Design review of a minibinder against a RelE/ParE family toxin

The site on this type II toxin-antitoxin system RelE/ParE family toxin, from Actinomycetes, posed a problem of mixed chemistry. Aromatic and aliphatic side chains lay among charged and polar ones on a largely helical surface, so a binder had to cover the greasy parts without leaving polar groups buried and unpaired. All structures and binding outcomes described here were computed, and none was measured.

Target sequence: MTAEPRWIPEAVKDLQNGYDWYNKRKPGLGRQLAVDLYKTVDQALQNPLMPRKYKHPKLPAEPWIRKIQLRRFDEYGLFYTVFNGTFWIVAVAHAKRKPGYWIDRLDHLG

Starting binder, 87 residues: SPTLLDKWQAFERENPDLMREYEEAARRGDSEKAVRVGIEILKKFFRENGYEELAKEPDSKLAELIKKMARIAGPNALLGVALYLVP

In silico complex, binder last:
């Protein structure tokens, strides 16, 4: 495991879009989403194999994908993997989105 | 009106040498320099983009946040601090 996680660019946009959406609803909520997400990333970094593998018919056998649901903003899931020794954040996906809409992002690992 | 992200992207385009200085210090593990340059970046960004109150945050608080965020957001640490602090 490398010392520094990597974020797929679309995953950065996932967070930024969520941040903007919640701040429009109520000032300060975007910050709370970001804090919740970063605590969740920290949890995944400490025990990356603890969650079960996420299953979807379009997922390749490798690399595996694992999911952690955010604690407070629990309609969001953090999707991540380890690829060639690097921890990658693949998606920060809202549950109302089509399951697995982010799978093609795996083509951009590495 | 520009979003926080739009402002950050513009800041990066307008301050490439400063961003590179941070990135190089972080990459080589020079924590003290990375934190010093990171604080300079954040304060300049806040002052230039209407976040004057945040530009007044104590250096020690910004340093702590930069160090914590580096372990979580990796190369996006400074953006992560901005996302954390901006209401």
């Amino acid at each position: 495991m490398t010392a520094e996680p990597r974020w797929i660019p679309e995953a950065v946009k996932d967070l930024q879009n969520g941040y903007d959406w919640y701040n429009k609803r109520k000032p300060g909520l975007g910050r709370q989403l970001a804090v919740d997400l970063y605590k969740t990333v920290d949890q995944a970094l400490q025990n990356p194999l603890m969650p079960r593998k996420y299953k979807h018919p379009k997922l390749p056998a490798e690399p595996w994908i694992r999911k952690i649901q955010l604690r407070r903003f629990d309609e969001y899931g953090l999707f991540y993997t380890v690829f060639n020794g690097t921890f990658w954040i693949v998606a920060v996906a809202h549950a109302k989105r089509k399951p697995g809409y982010w799978i093609d992002r795996l083509d951009h690992l590495g | 009106s520009p979003t926080l992200l739009d402002k950050w992207q513009a800041f990066e385009r307008e301050n490439p040498d400063l961003m590179r200085e941070y990135e190089e210090a972080a990459r080589r593990g020079d924590s003290e320099k990375a934190v010093r340059v990171g604080i300079e970046i954040l304060k300049k960004f806040f002052r230039e983009n209407g976040y004057e109150e945040l530009a007044k945050e104590p250096d020690s608080k910004l340093a702590e946040l930069i160090k914590k965020m580096a372990r979580i957001a990796g190369p996006n640490a400074l953006l992560g601090v901005a996302l954390y602090l901006v209401p």

Each variant was made from the best design so far, called the template, and compared with it.

The first variant changed I to F at position 72, in binder helix 5, where isoleucine had rested against target Y38, V41 and D42. The mutation was predicted to make the binder bind worse. No reliable pose emerged, though a rigid ring may have been too bulky for that spot. The starting design remained the template.

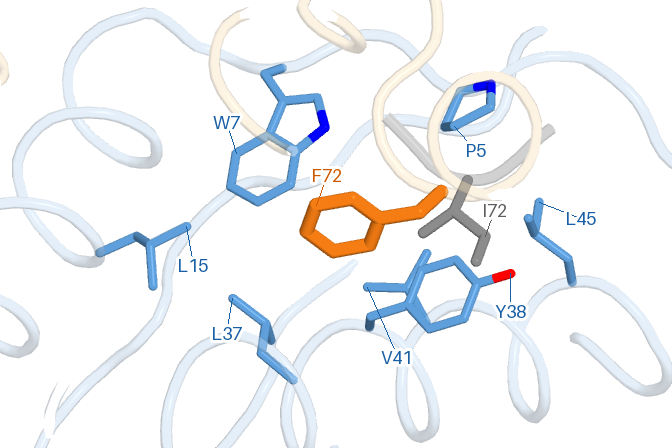
I to F at position 72 near target Y38, V41 and L45, with the old side chain in gray, the new one in orange and target residues in blue. These views use one predicted model apiece and draw its polar contacts as dashes; the text goes by what most predictions agree on, which may be fewer bonds.

The next variant combined L to I at position 4, G to N at position 74 and G to M at position 80. Binder L4 had lain against target Y19, while G74 had grazed target E4 and P5, and G80 target Y38. In the prediction these changes seemed to hurt, and they were dropped. The binder could not be placed with confidence, and no single mutation could be blamed.

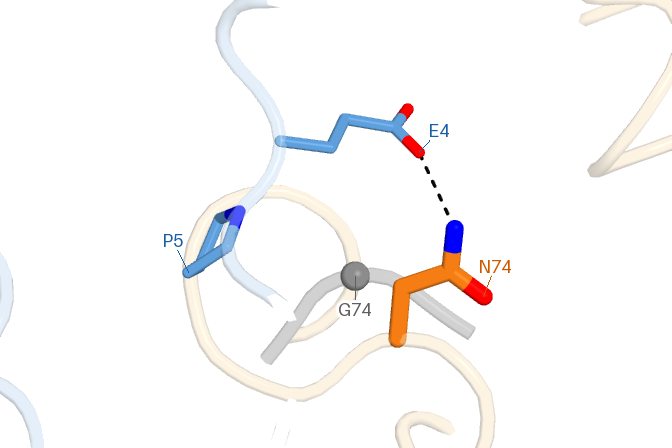
G to N at position 74, beside target E4 and P5.

P to N at position 87 altered the binder's last residue, which had formed a backbone hydrogen bond with target N23. The computed result was a large setback, with no dependable pose. Proline restricts the backbone, so its removal may have loosened the tail. P87 was kept.

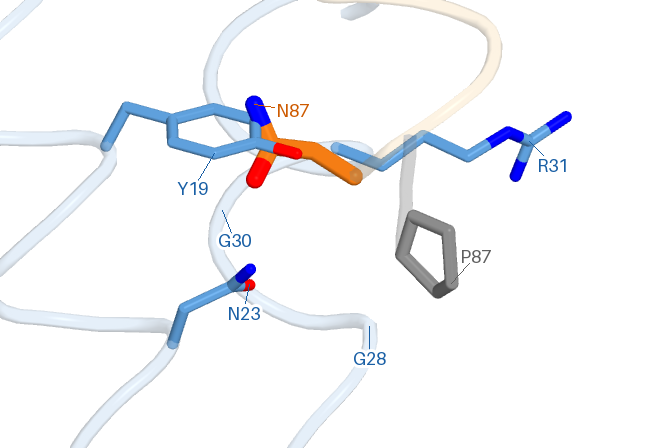
P to N at position 87, laid onto the earlier design's pose, near target Y19, N23 and R31.

Three mutations in helix 5 came together: A to R at position 70, I to V at position 72 and A to S at position 73. Binder A70 had brushed target E4, I72 had sat against target Y38, V41 and D42, and A73 had skimmed target P5, W7 and Y38. Afterward the binder showed a large gain in predicted affinity and became the template. R70 formed a salt bridge with target E4, V72 kept the isoleucine's packing partners and added a backbone hydrogen bond with target W7, and S73 stayed in light contact. Charge pairing and a closer fit by the smaller valine were both plausible causes, which this variant alone could not separate.

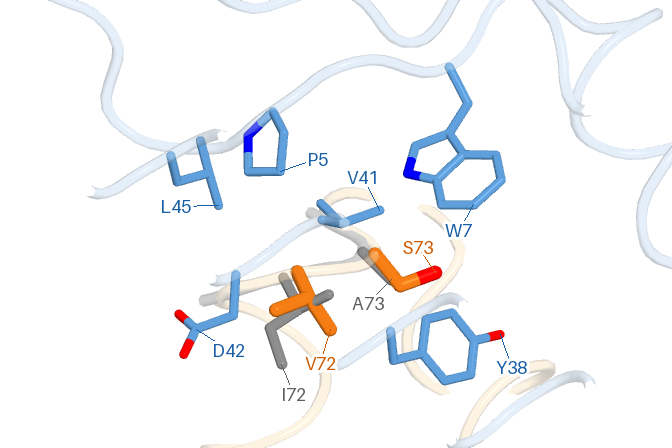
I to V at position 72 and A to S at position 73, among target W7, Y38, V41 and D42.

V to F at position 72 replaced the valine that met target W7, Y38, V41 and D42. This was predicted to make the binder bind far worse, and valine stayed. Phenylalanine here again gave no trustworthy pose, consistent with too little room for a ring.

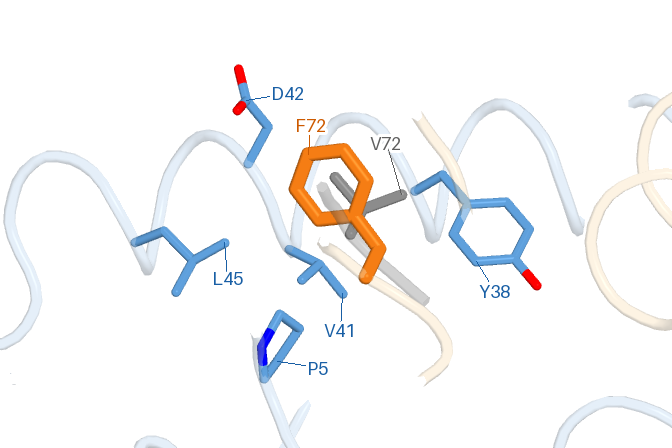
V to F at position 72, facing target Y38, V41, D42 and L45.

V to I at position 86 enlarged a tail residue that had made a backbone hydrogen bond with target Y19. The change seemed to help modelled binding and was carried forward. That bond persisted, while elsewhere binder T3 gained a hydrogen bond with target D20, L4 gained a backbone hydrogen bond with the same residue, and L79 settled against target Q16. The extra carbon may have adjusted how the binder sat, since the local contact did not explain the gain.

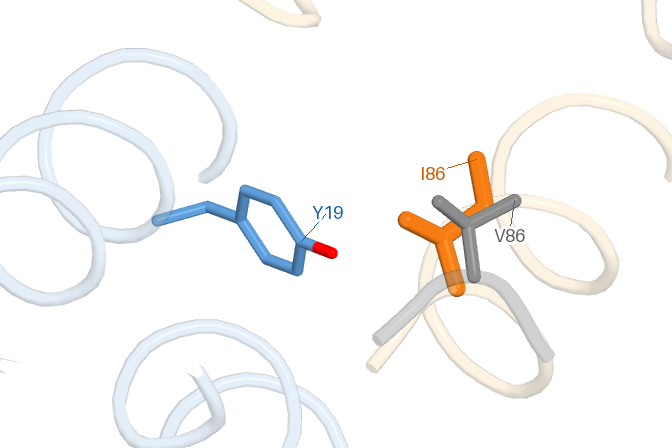
V to I at position 86, next to target Y19.

V to I at position 72 restored the original residue where valine had hydrogen-bonded with target W7 and lain against Y38, V41 and D42. The prediction amounted to a large setback, and the template stood. Isoleucine kept the packing but lost the backbone bond with W7, and binder L4 lost its bond with target D20. This reversal isolated the value of valine, suggesting that even one more carbon kept helix 5 from seating closely.

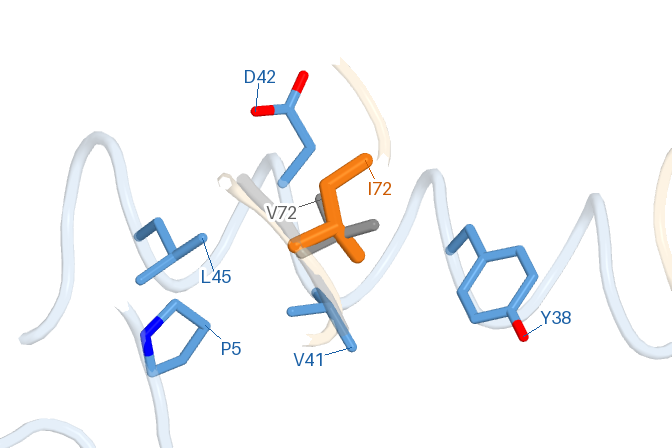
V to I at position 72, with target Y38, V41 and D42.

L to N at position 4, in helix 1, replaced a leucine that had leaned on target Y19 and made a backbone hydrogen bond with target D20. The binder was then expected to lose much affinity relative to the template, so L4 stayed. Asparagine only skimmed target Y19, D20 and N23. New contacts from binder R70 to target E4 and from L83 to target Y19 did not compensate, probably because a short amide covered the tyrosine ring poorly.

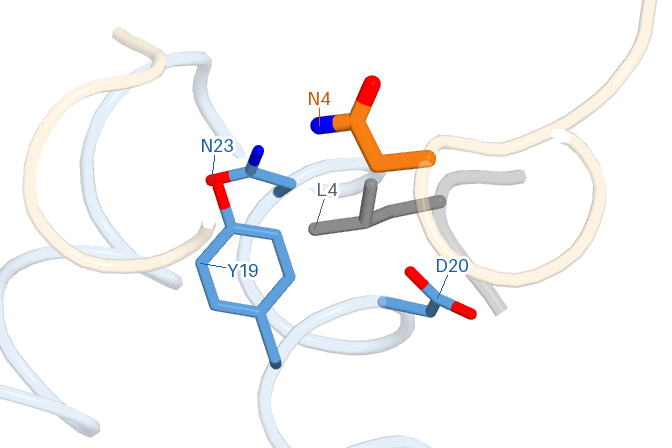
L to N at position 4, near target Y19, D20 and N23.

Next came L to Y at position 5, where leucine had contacted target Q16 and formed a backbone hydrogen bond with target D20. The mutation was predicted to make the binder bind better, and it joined the template. Tyrosine preserved those contacts and also reached target K13. Its longer, flat side chain likely offered a surface for the lysine's hydrocarbon stem, with a hydroxyl suited to the polar surroundings.

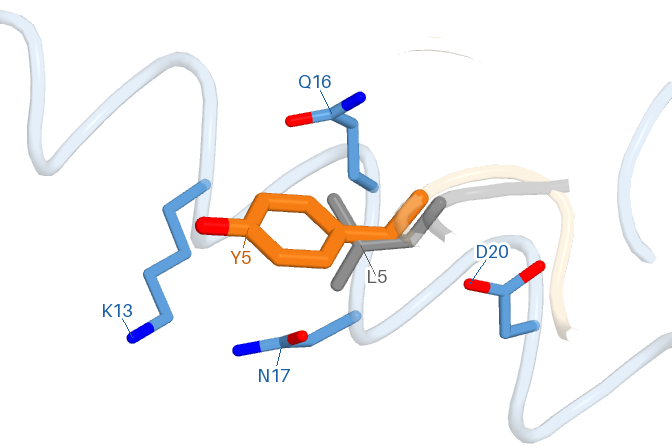
L to Y at position 5, alongside target K13, Q16, N17 and D20.

Another variant joined R to I at position 70, L to V at position 79 and G to P at position 80. Binder R70 had lain against target E4 in a salt bridge, L79 had met target Q16, and G80 had grazed target Y38. Together the changes seemed to hurt predicted binding badly, left no credible pose and were discarded. Proline may have disrupted helix 6, but the lost charge or the shorter side chain at 79 could also have mattered.

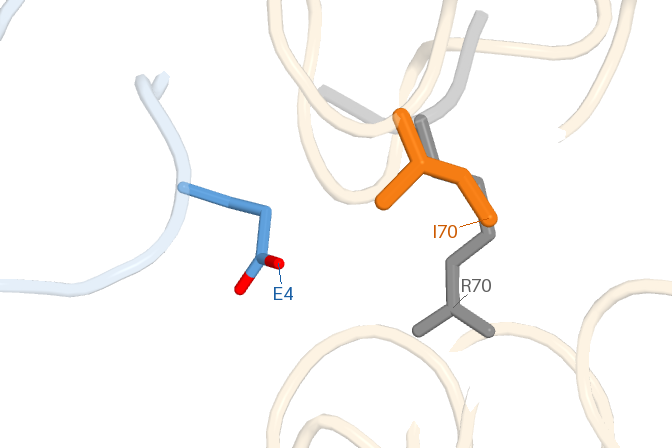
R to I at position 70, beside target E4.

L to D at position 79 put a carboxylate in helix 6 where leucine had rested on target Q16. This was a large computed setback, and leucine was retained. Aspartate hydrogen-bonded with Q16, but binder T3 and Y5 lost their bonds with target D20. The new bond probably could not repay those losses and the cost of partly shielding a charge from water.

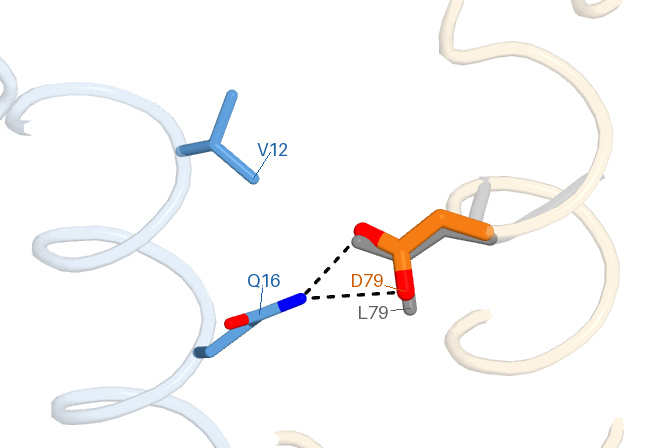
L to D at position 79, near target V12 and Q16.

L to F at position 83 changed a helix 6 residue that had nestled against target L15 and Y19. Afterward the binder showed a gain in predicted affinity and became the new template. Phenylalanine kept those partners and added target Q16, apparently filling the space more fully. The binder's N-terminal contacts also shifted. T3, L4 and Y5 gave up their hydrogen bonds with target D20, while T3 met target Q16, L4 made a backbone hydrogen bond with it, and Y5 reached target V12. The D20 bonds thus appeared replaceable.

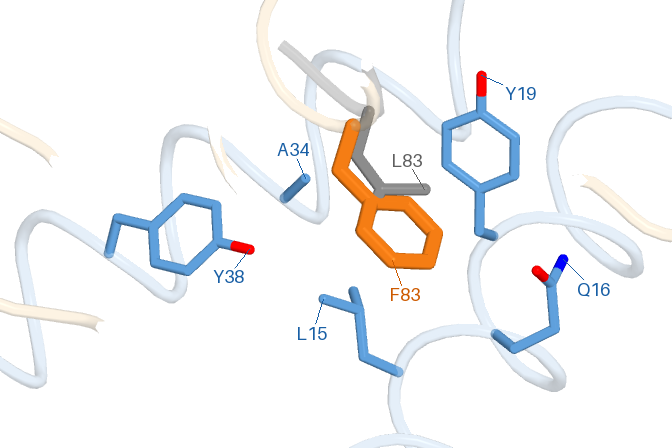
L to F at position 83, among target L15, Q16, Y19, A34 and Y38.

N to D at position 76 altered a loop residue in faint contact with target W7 and V12. It was predicted to make the binder bind worse and was not kept. The contacts were unchanged and offered no explanation, although a charge beside nonpolar side chains may have been unfavorable.

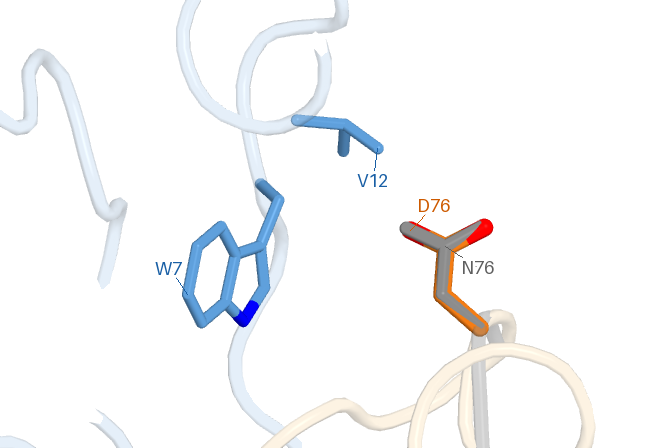
N to D at position 76, near target W7 and V12.

R to A at position 71, S to D at position 73 and Y to N at position 84 were made together. Binder R71 had formed a salt bridge with target D42, S73 had brushed target P5, W7 and Y38, and Y84 had covered target V35. The combination seemed to hurt modelled binding greatly and was dropped. Without a reliable pose, the lost charge pair, the added acid and the missing ring all remained possible causes.

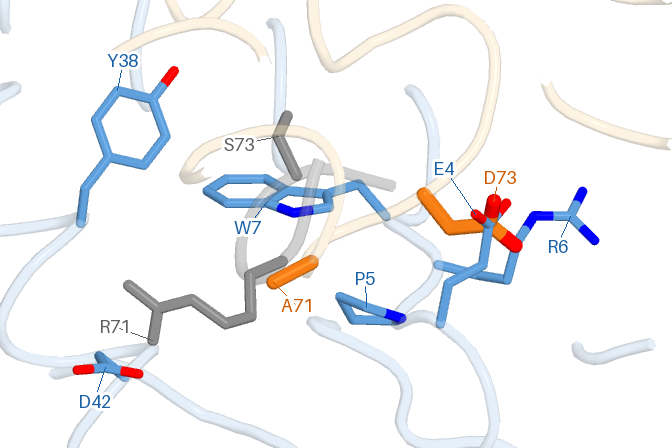
R to A at position 71 and S to D at position 73, laid onto the earlier design's pose, near target P5, W7, Y38 and D42.

Y to F at position 84 removed only the hydroxyl from the ring lying against target V35. The predicted result was a setback, so tyrosine stayed. Phenylalanine still met V35, leaving the loss unexplained by contacts. The hydroxyl may have suited a partly exposed position.

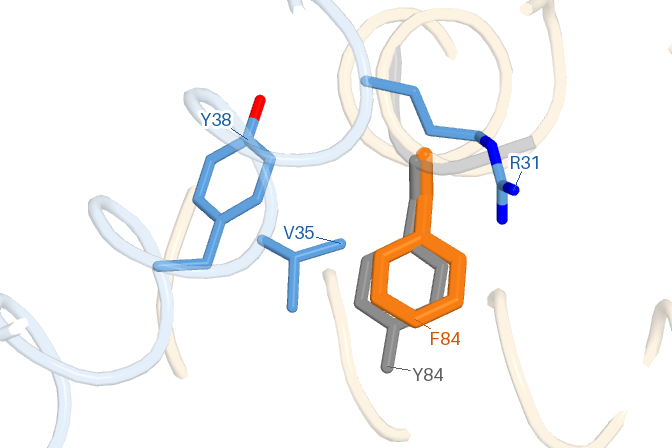
Y to F at position 84, with target R31, V35 and Y38.

G to L at position 80 added a side chain where glycine had scarcely reached target Y38. The binder was then expected to lose affinity relative to the template, and glycine was kept. Leucine pressed against target W7 and Y38 and made a backbone hydrogen bond with Y38, while binder S73, G74 and Y84 gained contacts with target W7, P5 and R31, respectively. However, binder L4 lost its packing with target Y19, and the R71 salt bridge and V72 packing with target D42 disappeared. The bulk probably shifted the binder away from more valuable contacts.

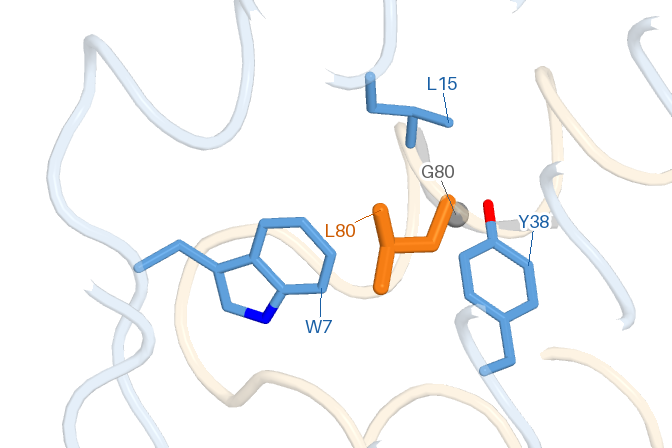
G to L at position 80, facing target W7, L15 and Y38.

N to I at position 76 placed a branched hydrocarbon where asparagine had lightly touched target W7 and V12. It was predicted to make the binder bind far worse, and the template stood. Isoleucine lay against W7, and binder G80 and Y84 gained contacts with target Y38, none of which explained the loss. Since aspartate had also fared worse, the loop may have depended on asparagine's neutral amide or its backbone preferences.

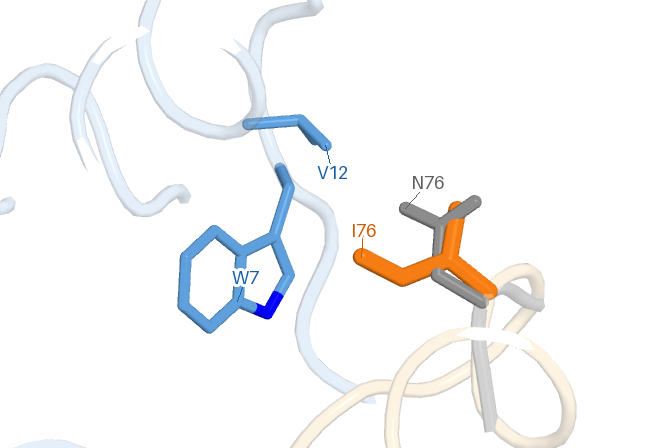
N to I at position 76, beside target W7 and V12.

The best design overall was the template established by L to F at position 83. It carried R70, V72, S73, I86, Y5 and F83, had a confidently modelled interface, and was predicted to bind far better than the start.

Final binder: SPTLYDKWQAFERENPDLMREYEEAARRGDSEKAVRVGIEILKKFFRENGYEELAKEPDSKLAELIKKMRRVSGPNALLGVAFYLIP

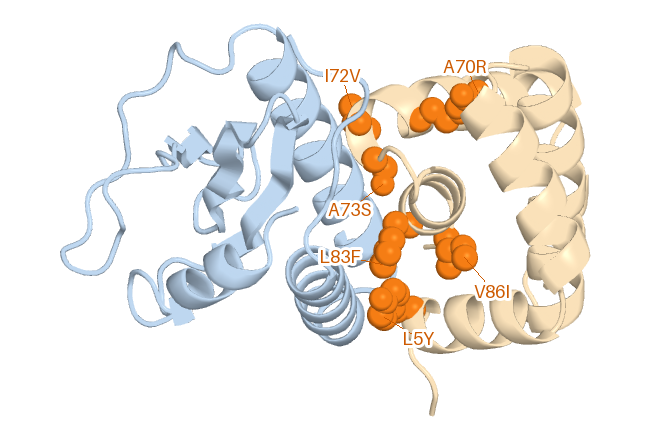
The final complex, with the target in pale blue, the binder in pale orange and side chains that differ from the start as orange spheres.

The predictions favored a binder that covered two neighboring patches. At target V12, K13, L15, Q16 and Y19, they preferred aromatic residues at binder positions 5 and 83 and leucine at 4, supported by T3 and by I86 in the tail. At target W7, Y38, V41 and D42, they preferred a small valine at binder position 72, accompanied by M69 against Y38 and R71 paired with D42. Binder Y84 covered target V35 and fared better with its hydroxyl, while P75 lay against target E4 and R6. Binder T3, M69 and P75 were never varied, and R70, R71 and S73 were never changed alone, so their individual worth remained uncertain. The R70 salt bridge was also not among the final contacts.

The predictions disfavored isoleucine or phenylalanine at binder position 72, short polar replacements for L4 or L79, bulk at G80, and the substitutions tried at N76 and P87. Extra contacts alone did not ensure better predicted binding: larger side chains were favored at positions 5, 83 and 86, while positions 72 and 80, facing target Y38, did best kept small.